Student: The target is a pyocin S6 family toxin immunity protein from Pseudomonas, with this sequence: MSEDDNKAGSPTLQRRNERDQQNLMFLCIAGFFPDGHENEFVQFELDVAPEFNQAVLDLIGWSSLEDGVRHGVVELTATQVRQIENVLGKPIPSDLDIYISVFA

The starting nanobody, numbered sequentially along its chain, is: EVQLLESGGGEVQPGGSLRLSCAASGFSVEYSLMSWYRQAPGKQREWVSTIVTPEVIAYAESVKGRFTISRDNAKNTLYLQMSSLRAEDTAVYYCAALVLDSEGHVVGYYWGQGTLVTVKP

Folding the sequences together gives this model.
């Protein structure tokens, strides 16, 4: 049986299922060019390591990962992005619209 | 090419039910973060429900117990079963997807065109 070339991947879901055995949910940060840009694809992606979950949740005002699910996909303010950069010790591009969501 | 096509909207009496559908193509609903939003005329868009996995589902407080989000992976379709509908549920309902590629990385964030639900006063 042939796979549909347009479907999102199956092999990475297996890795996320392994994360489910260790951690049921995780925070994903994604960046896109602002509206009106011809390139609509993701430009930046960062999964938050579990040891940083609580610090990031505190910065964005979510009480838990479970609470975060009810927000869907949320755009971060420039201030929140800088705070998260400091917590994670990883640069986040300042010229993108940055979103955070809870994955499982 | 990613596409989301909502359907199932219509006019209904208070207390009635509707099932909304969002047919997806170009990606897998099973592996993507799928949400419903709604927007009443002259108001800001409001989050309604999100399904991350069959075990990780959330609802806005205003719809909890009345609406059920689900998906049919074989048909690559997201659903919103709405029951006990009220006048304040009148809105255009939108399907949204945070889409993953074959390696599980985020591709894009996409919206459908919306489907109108009208609950008569």
């Amino acid at each position: 049986m042939s796979e549909d070339d347009n479907k999102a991947g199956s092999p990475t879901l297996q890795r996320r299922n392994e994360r489910d055995q260790q951690n049921l949910m995780f925070l994903c940060i994604a960046g896109f060019f602002p509206d009106g840009h011809e390139n609509e694809f993701v430009q930046f992606e960062l999964d938050v390591a579990p040891e940083f979950n609580q610090a990031v949740l505190d910065l964005i005002g979510w009480s838990s990962l479970e609470d975060g699910v009810r927000h869907g996909v949320v755009e971060l303010t420039a201030t929140q992005v800088r705070q998260i950069e400091n917590v994670l010790g990883k640069p986040i591009p300042s010229d993108l619209d940055i979103y955070i969501s809870v994955f499982a | 090419e990613v596409q989301l096509l909502e359907s199932g909207g219509g006019e209904v009496q208070p207390g009635g039910s509707l099932r909304l559908s969002c047919a997806a193509s170009g990606f897998s609903v099973e592996y993507s973060l799928m949400s419903w939003y709604r927007q009443a005329p002259g108001k800001q868009r409001e989050w309604v429900s999100t399904i991350v996995t069959p075990e990780v589902i959330a609802y806005a407080e205003s719809v909890k117990g009345r609406f059920t989000i689900s998906r049919d992976n074989a048909k690559n379709t997201l659903y919103l079963q709405m029951s006990s509908l009220r006048a304040e549920d009148t809105a255009v309902y939108y399907c949204a997807a945070l889409v993953l590629d074959s390696e599980g990385h985020v591709v894009g964030y996409y919206w459908g065109q919306g489907t109108l639900v009208t609950v008569k006063p």

Tutor: All the structures and binding outcomes here are computed predictions, not measurements.

Student: Compared with the starting design, our first template, does V107->I improve predicted binding?

Tutor: No, predicted binding declines. In the binder's CDR3, V107 rests against target F41 and shares a backbone hydrogen bond with target V42. Isoleucine adds just one carbon, but this design has no reliable pose, so the cause is unclear.

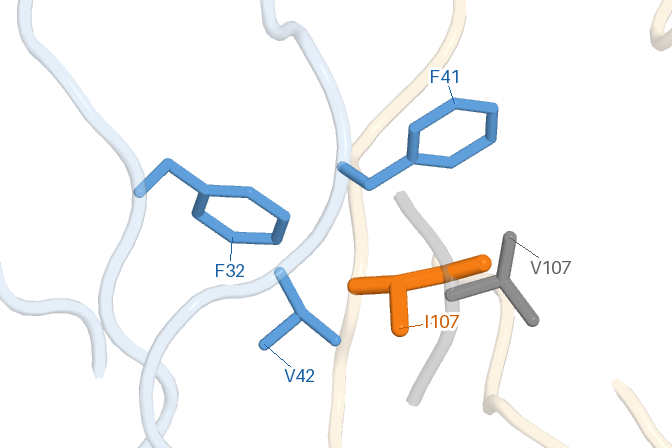
V107->I laid onto the template's pose near target F32, F41 and V42, with the old side chain gray, the new one orange and target residues blue. Throughout, dashed lines are the polar contacts of just the one model drawn; the text follows the consensus of the predictions, so the two can differ.

Student: Does H105->D affect how the binder binds?

Tutor: It seems to: modelled binding weakens. H105 in CDR3 touches target E45 and hydrogen-bonds to it. The new contacts are uncertain, but aspartate would put a negative charge beside that glutamate.

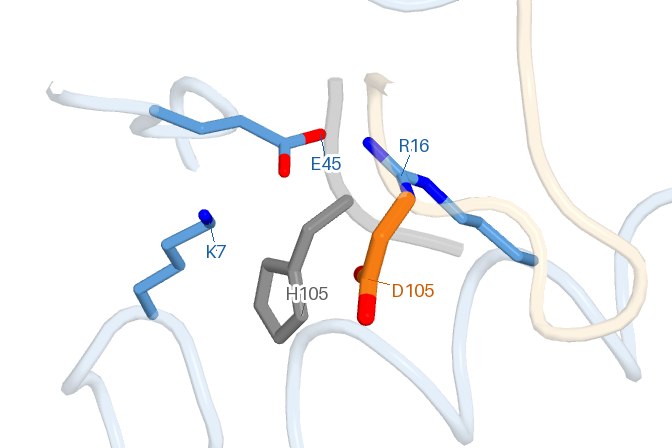
H105->D with target K7, R16 and E45.

Student: What is the predicted effect of H105->N?

Tutor: Negative. Asparagine is uncharged and can form hydrogen bonds, yet the design finds no dependable placement. Repulsion alone therefore cannot explain both replacements; histidine's reach or ring shape may matter.

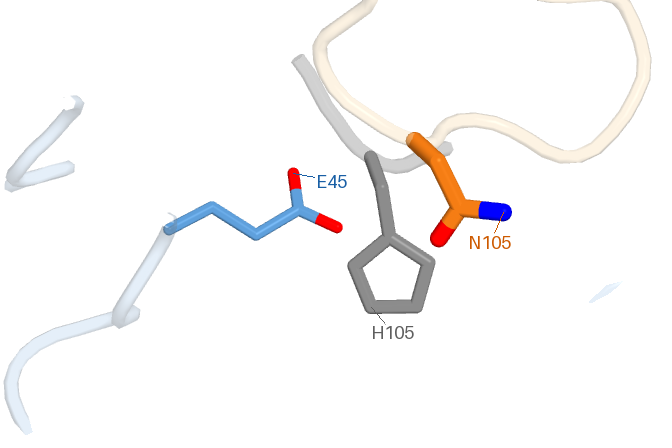
H105->N with target E45.

Student: Where does V56->L land relative to the template?

Tutor: Below it in predicted binding. V56 in CDR2 makes a hydrophobic contact with target V69. Leucine branches farther from the backbone and may fit less well, though its pose is too uncertain to tell.

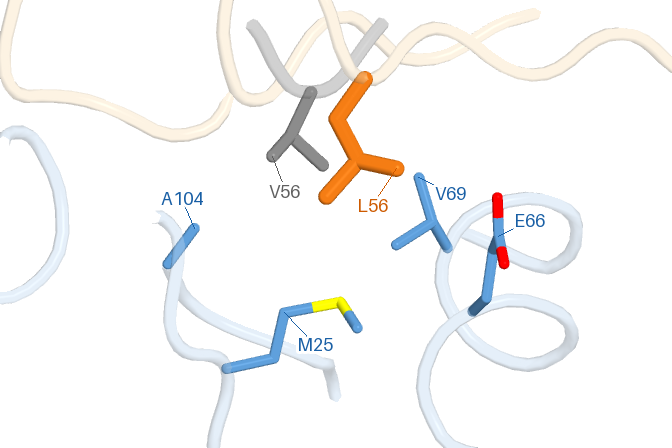
V56->L with target M25, E66, V69 and A104.

Student: Would L100->V bind better or worse than the template?

Tutor: Better, by prediction, and it becomes the template. Both side chains lie against target F103 from CDR3. The smaller valine is enough to keep that contact, but the contacts don't explain the gain.

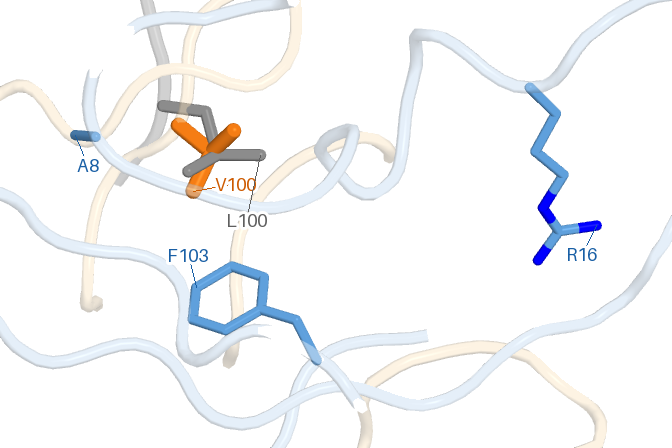
L100->V with target A8, R16 and F103.

Student: Against this template, does V56->I improve binding?

Tutor: No, predicted binding is on a par, so the template stays. Isoleucine keeps target V69 and reaches target M25, while binder H105 gains contact with target E45. Unlike leucine, it branches near the backbone as valine does, which may be why it is tolerated.

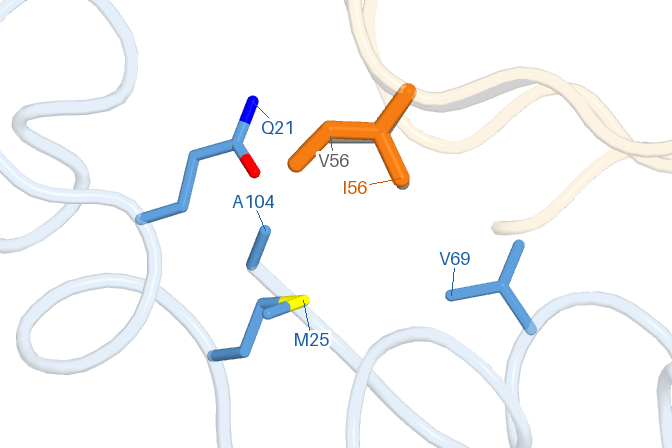
V56->I with target M25, V69 and A104, the old binder laid onto the new pose.

Student: Tell me whether V52->L affects binding.

Tutor: It seems to: computed binding weakens. V52 in CDR2 sits against target F103 and A104. Leucine keeps A104 but trades F103 for target V69 and V102. Binder H105 gains contact with target E45, and binder Y109 loses target Y99. The longer side chain may sit poorly beside the F103 ring.

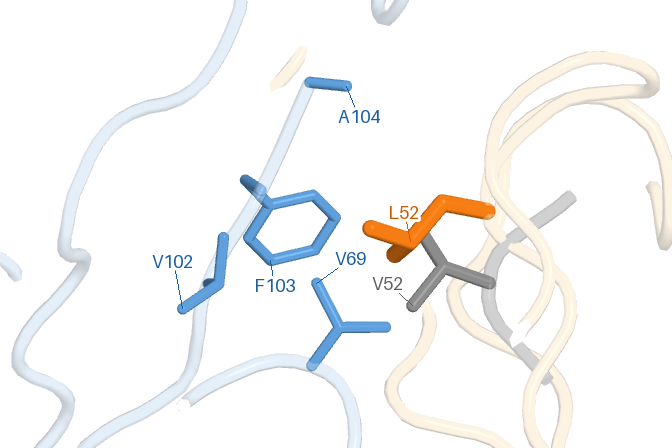
V52->L with target V69, V102, F103 and A104.

Student: What is the effect of L98->V?

Tutor: Strongly negative, in the prediction. L98 in CDR3 spans a hydrophobic patch formed by target F32, V73 and F103. The valine design has no trustworthy pose, plausibly because a shorter side chain cannot bridge that patch.

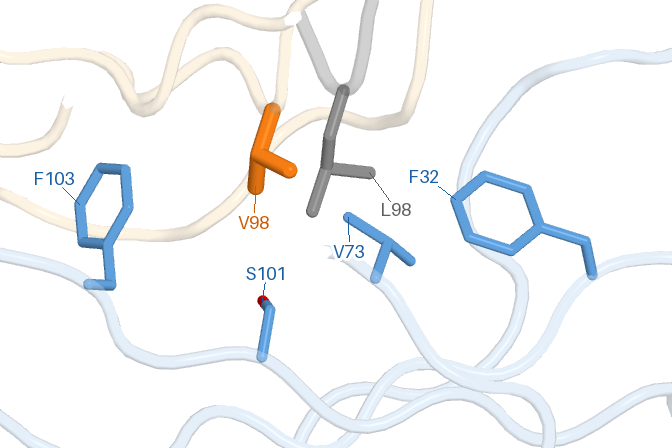
L98->V with target F32, V73 and F103.

Student: Where does V99->A land?

Tutor: Far above the template in predicted binding, so it is carried forward alongside V100. Neither valine nor alanine at this CDR3 position touches the target steadily, and binder V107 even loses target F41. A smaller residue might let the loop settle better, but the contacts offer no explanation.

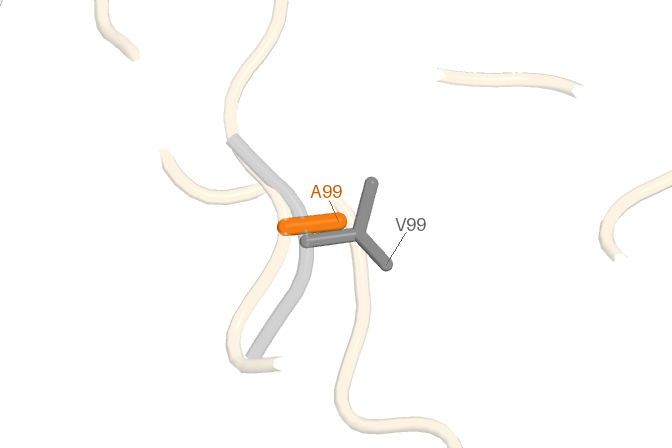
V99->A, with no target residue close enough to be drawn.

Student: Would H105->N bind better or worse than this new template?

Tutor: Far worse, as modelled. Histidine's hydrogen bond to target E45 disappears, and asparagine finds no lasting contact. Binder V106 also loses target F103, although binder V107 regains target F41, suggesting that the disturbance spreads along the loop.

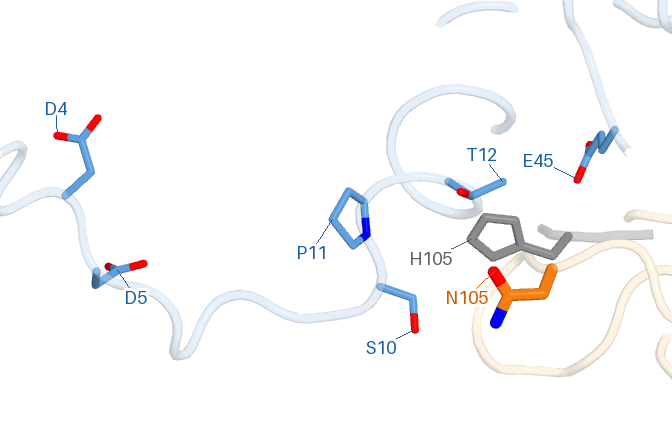
H105->N with target S10, P11, T12 and E45.

Student: Does H105->F improve on the template?

Tutor: No, predicted binding declines. Phenylalanine only grazes target T12, R16 and E45. It offers a ring without histidine's hydrogen-bonding nitrogens, so a ring alone seems insufficient.

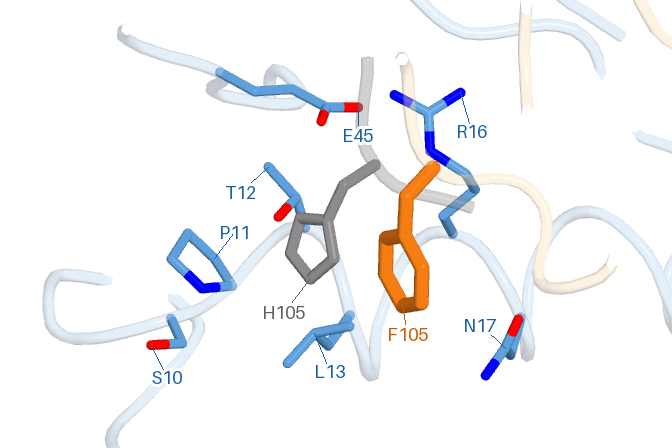
H105->F with target T12, R16 and E45.

Student: Does S32->Q affect binding?

Tutor: It seems to: predicted binding weakens sharply. S32 in CDR1 has no consistent target contact, and the glutamine design cannot be placed reliably, so contacts don't explain this. The larger residue might crowd the binder's own loops.

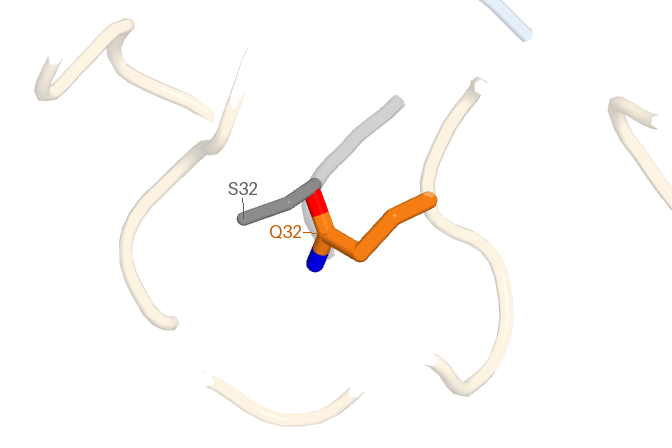
S32->Q, with no target residue near enough to show.

Student: What effect does V106->T have?

Tutor: A large negative one on computed binding. V106 in CDR3 nestles against target V42, E45 and F103, with a backbone hydrogen bond to E45. Threonine still touches V42 and bonds to E45, but loses F103. Binder H105 loses its bond to E45, while binder V107 regains target F41. Threonine swaps a methyl for a hydroxyl, which probably suits this largely hydrophobic spot poorly.

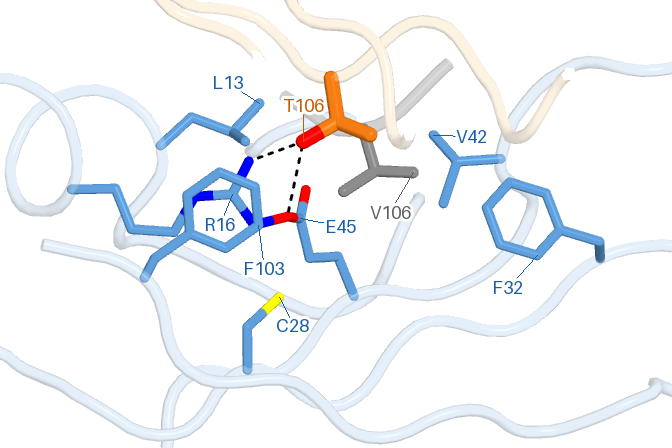
V106->T with target V42, E45 and F103.

Student: Where does V100->K land relative to the template?

Tutor: Above it in predicted binding, making it the new template. Lysine keeps the contact with target F103, presumably through its carbon chain. The pose shifts: binder V106 trades target F103 for A30, binder T53 leaves target A104, and binder H105 loses its bond to target E45, so that bond is not always needed. The positive charge may suit nearby target E45 and D47, though no steady salt bridge appears.

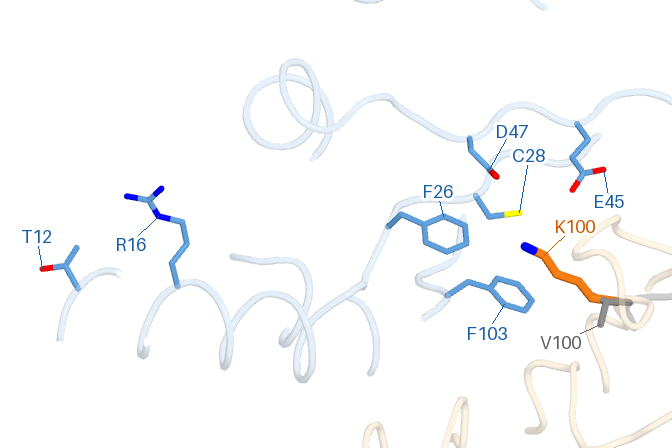
V100->K with target E45, D47 and F103.

Student: Would V107->I bind better or worse on this template?

Tutor: Neither; predicted binding is about the same, and valine stays. V107 now only brushes target F41 and V42. Isoleucine restores the F41 contact and the backbone hydrogen bond with V42 without benefit. The same replacement sets the starting design back, so its effect seems to depend on context.

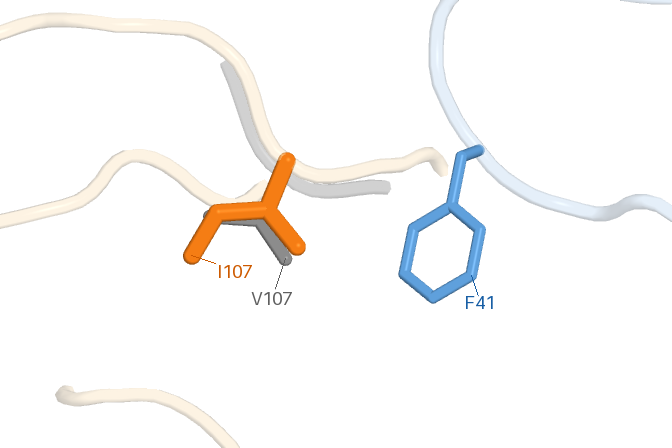
V107->I with target F41.

Student: Does L33->V improve binding over the template?

Tutor: No, modelled binding declines. L33 in CDR1 touches target V73 and F103, whereas valine reaches only F103. Binder K100 gains a salt bridge with target D47, but that apparently cannot make up for the lost hydrophobic contact.

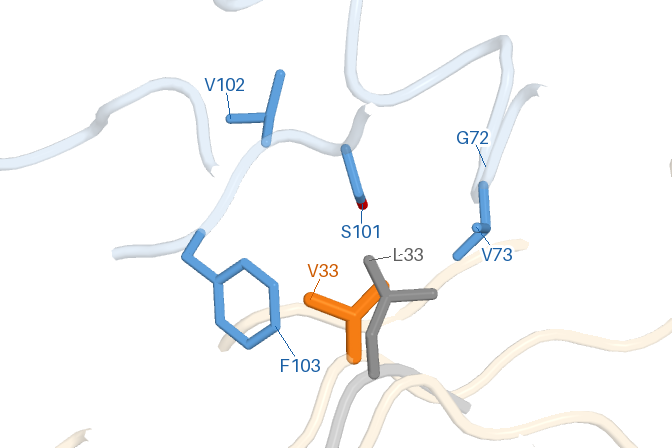
L33->V with target V73 and F103.

Student: Tell me whether L98->N affects binding.

Tutor: It seems to: predicted binding falls steeply. Asparagine keeps target F103 and hydrogen-bonds to the backbone of target G72, but gives up target F32 and V73. As the pose shifts, binder L33 loses V73 and F103, and binder V52 loses F103. New contacts from binder L33, Y37 and V106 to target V102, G72 and F103, respectively, don't compensate. Together with the valine design, this suggests that position 98 needs both reach and hydrophobicity.

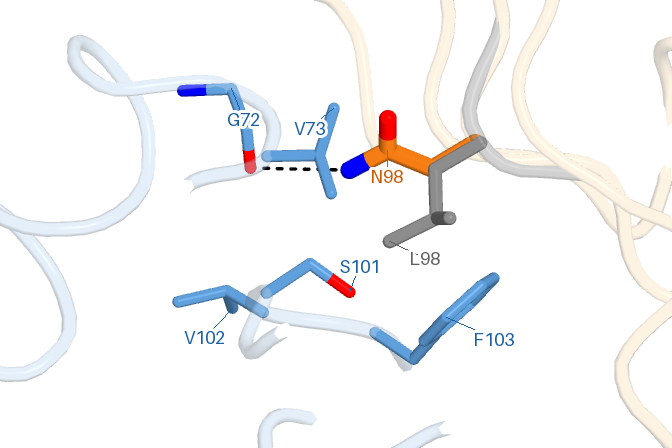
L98->N with target G72, V73 and F103, the old binder laid onto the new pose.

Student: What is the predicted effect of A58->I?

Tutor: Strongly negative. A58 in CDR2 tucks against target V69 and R70. No convincing pose emerges with isoleucine, perhaps because there is room for little more than a methyl group.

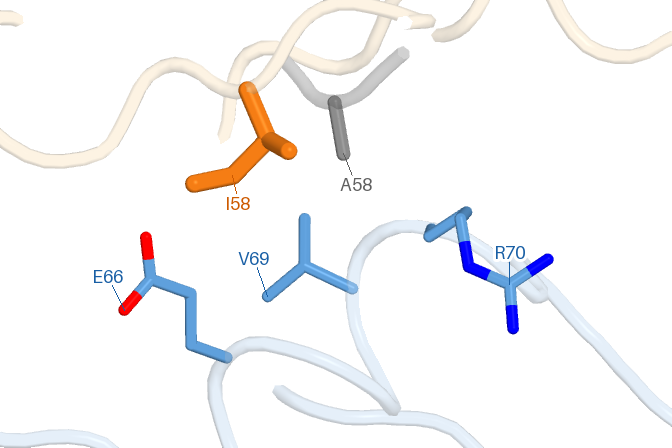
A58->I with target E66, V69 and R70.

Student: Which design comes out best overall?

Tutor: The one carrying V99->A and L100->K, the latter by way of valine. It has a confidently modelled interface and is predicted to bind far better than the start. Its sequence is: EVQLLESGGGEVQPGGSLRLSCAASGFSVEYSLMSWYRQAPGKQREWVSTIVTPEVIAYAESVKGRFTISRDNAKNTLYLQMSSLRAEDTAVYYCAALAKDSEGHVVGYYWGQGTLVTVKP

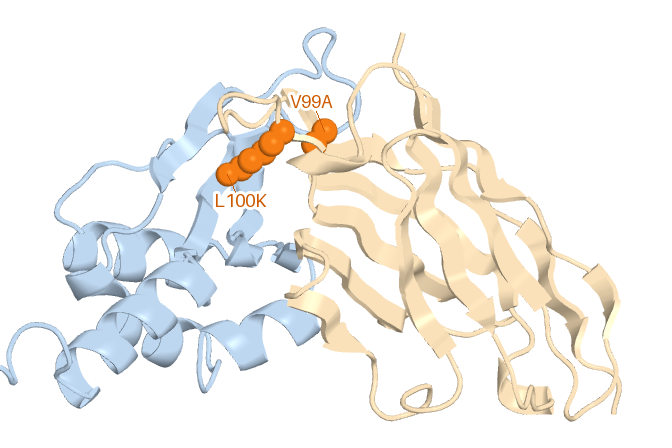
The whole final complex, with the target pale blue, the binder pale orange and the side chains that differ from the start as orange spheres.

Student: What does this target want from a binder?

Tutor: The predictions favor hydrophobic cover for target F32, V73 and F103, supplied by leucines at binder positions 33 and 98, along with V52 and Y109. They favor nonpolar valine at binder 106, against target A30, V42 and E45, with a backbone hydrogen bond to E45. Beside target V69, they prefer valine or isoleucine at binder 56 and a small alanine at 58. Target R70 meets binder W47, a backbone hydrogen bond from Y59 and a salt bridge from E61, with the like charge of binder K64 close by, though no replacement tests these positions.

In the binder's CDR3, the predictions favor alanine at 99, despite its lack of steady contact, lysine at 100 against target F103, and histidine at 105 over aspartate, asparagine or phenylalanine. They argue against shortening binder L33 or L98, putting polar groups at 98 or 106, using leucine at 52 or 56, and adding bulk at 32 or 58.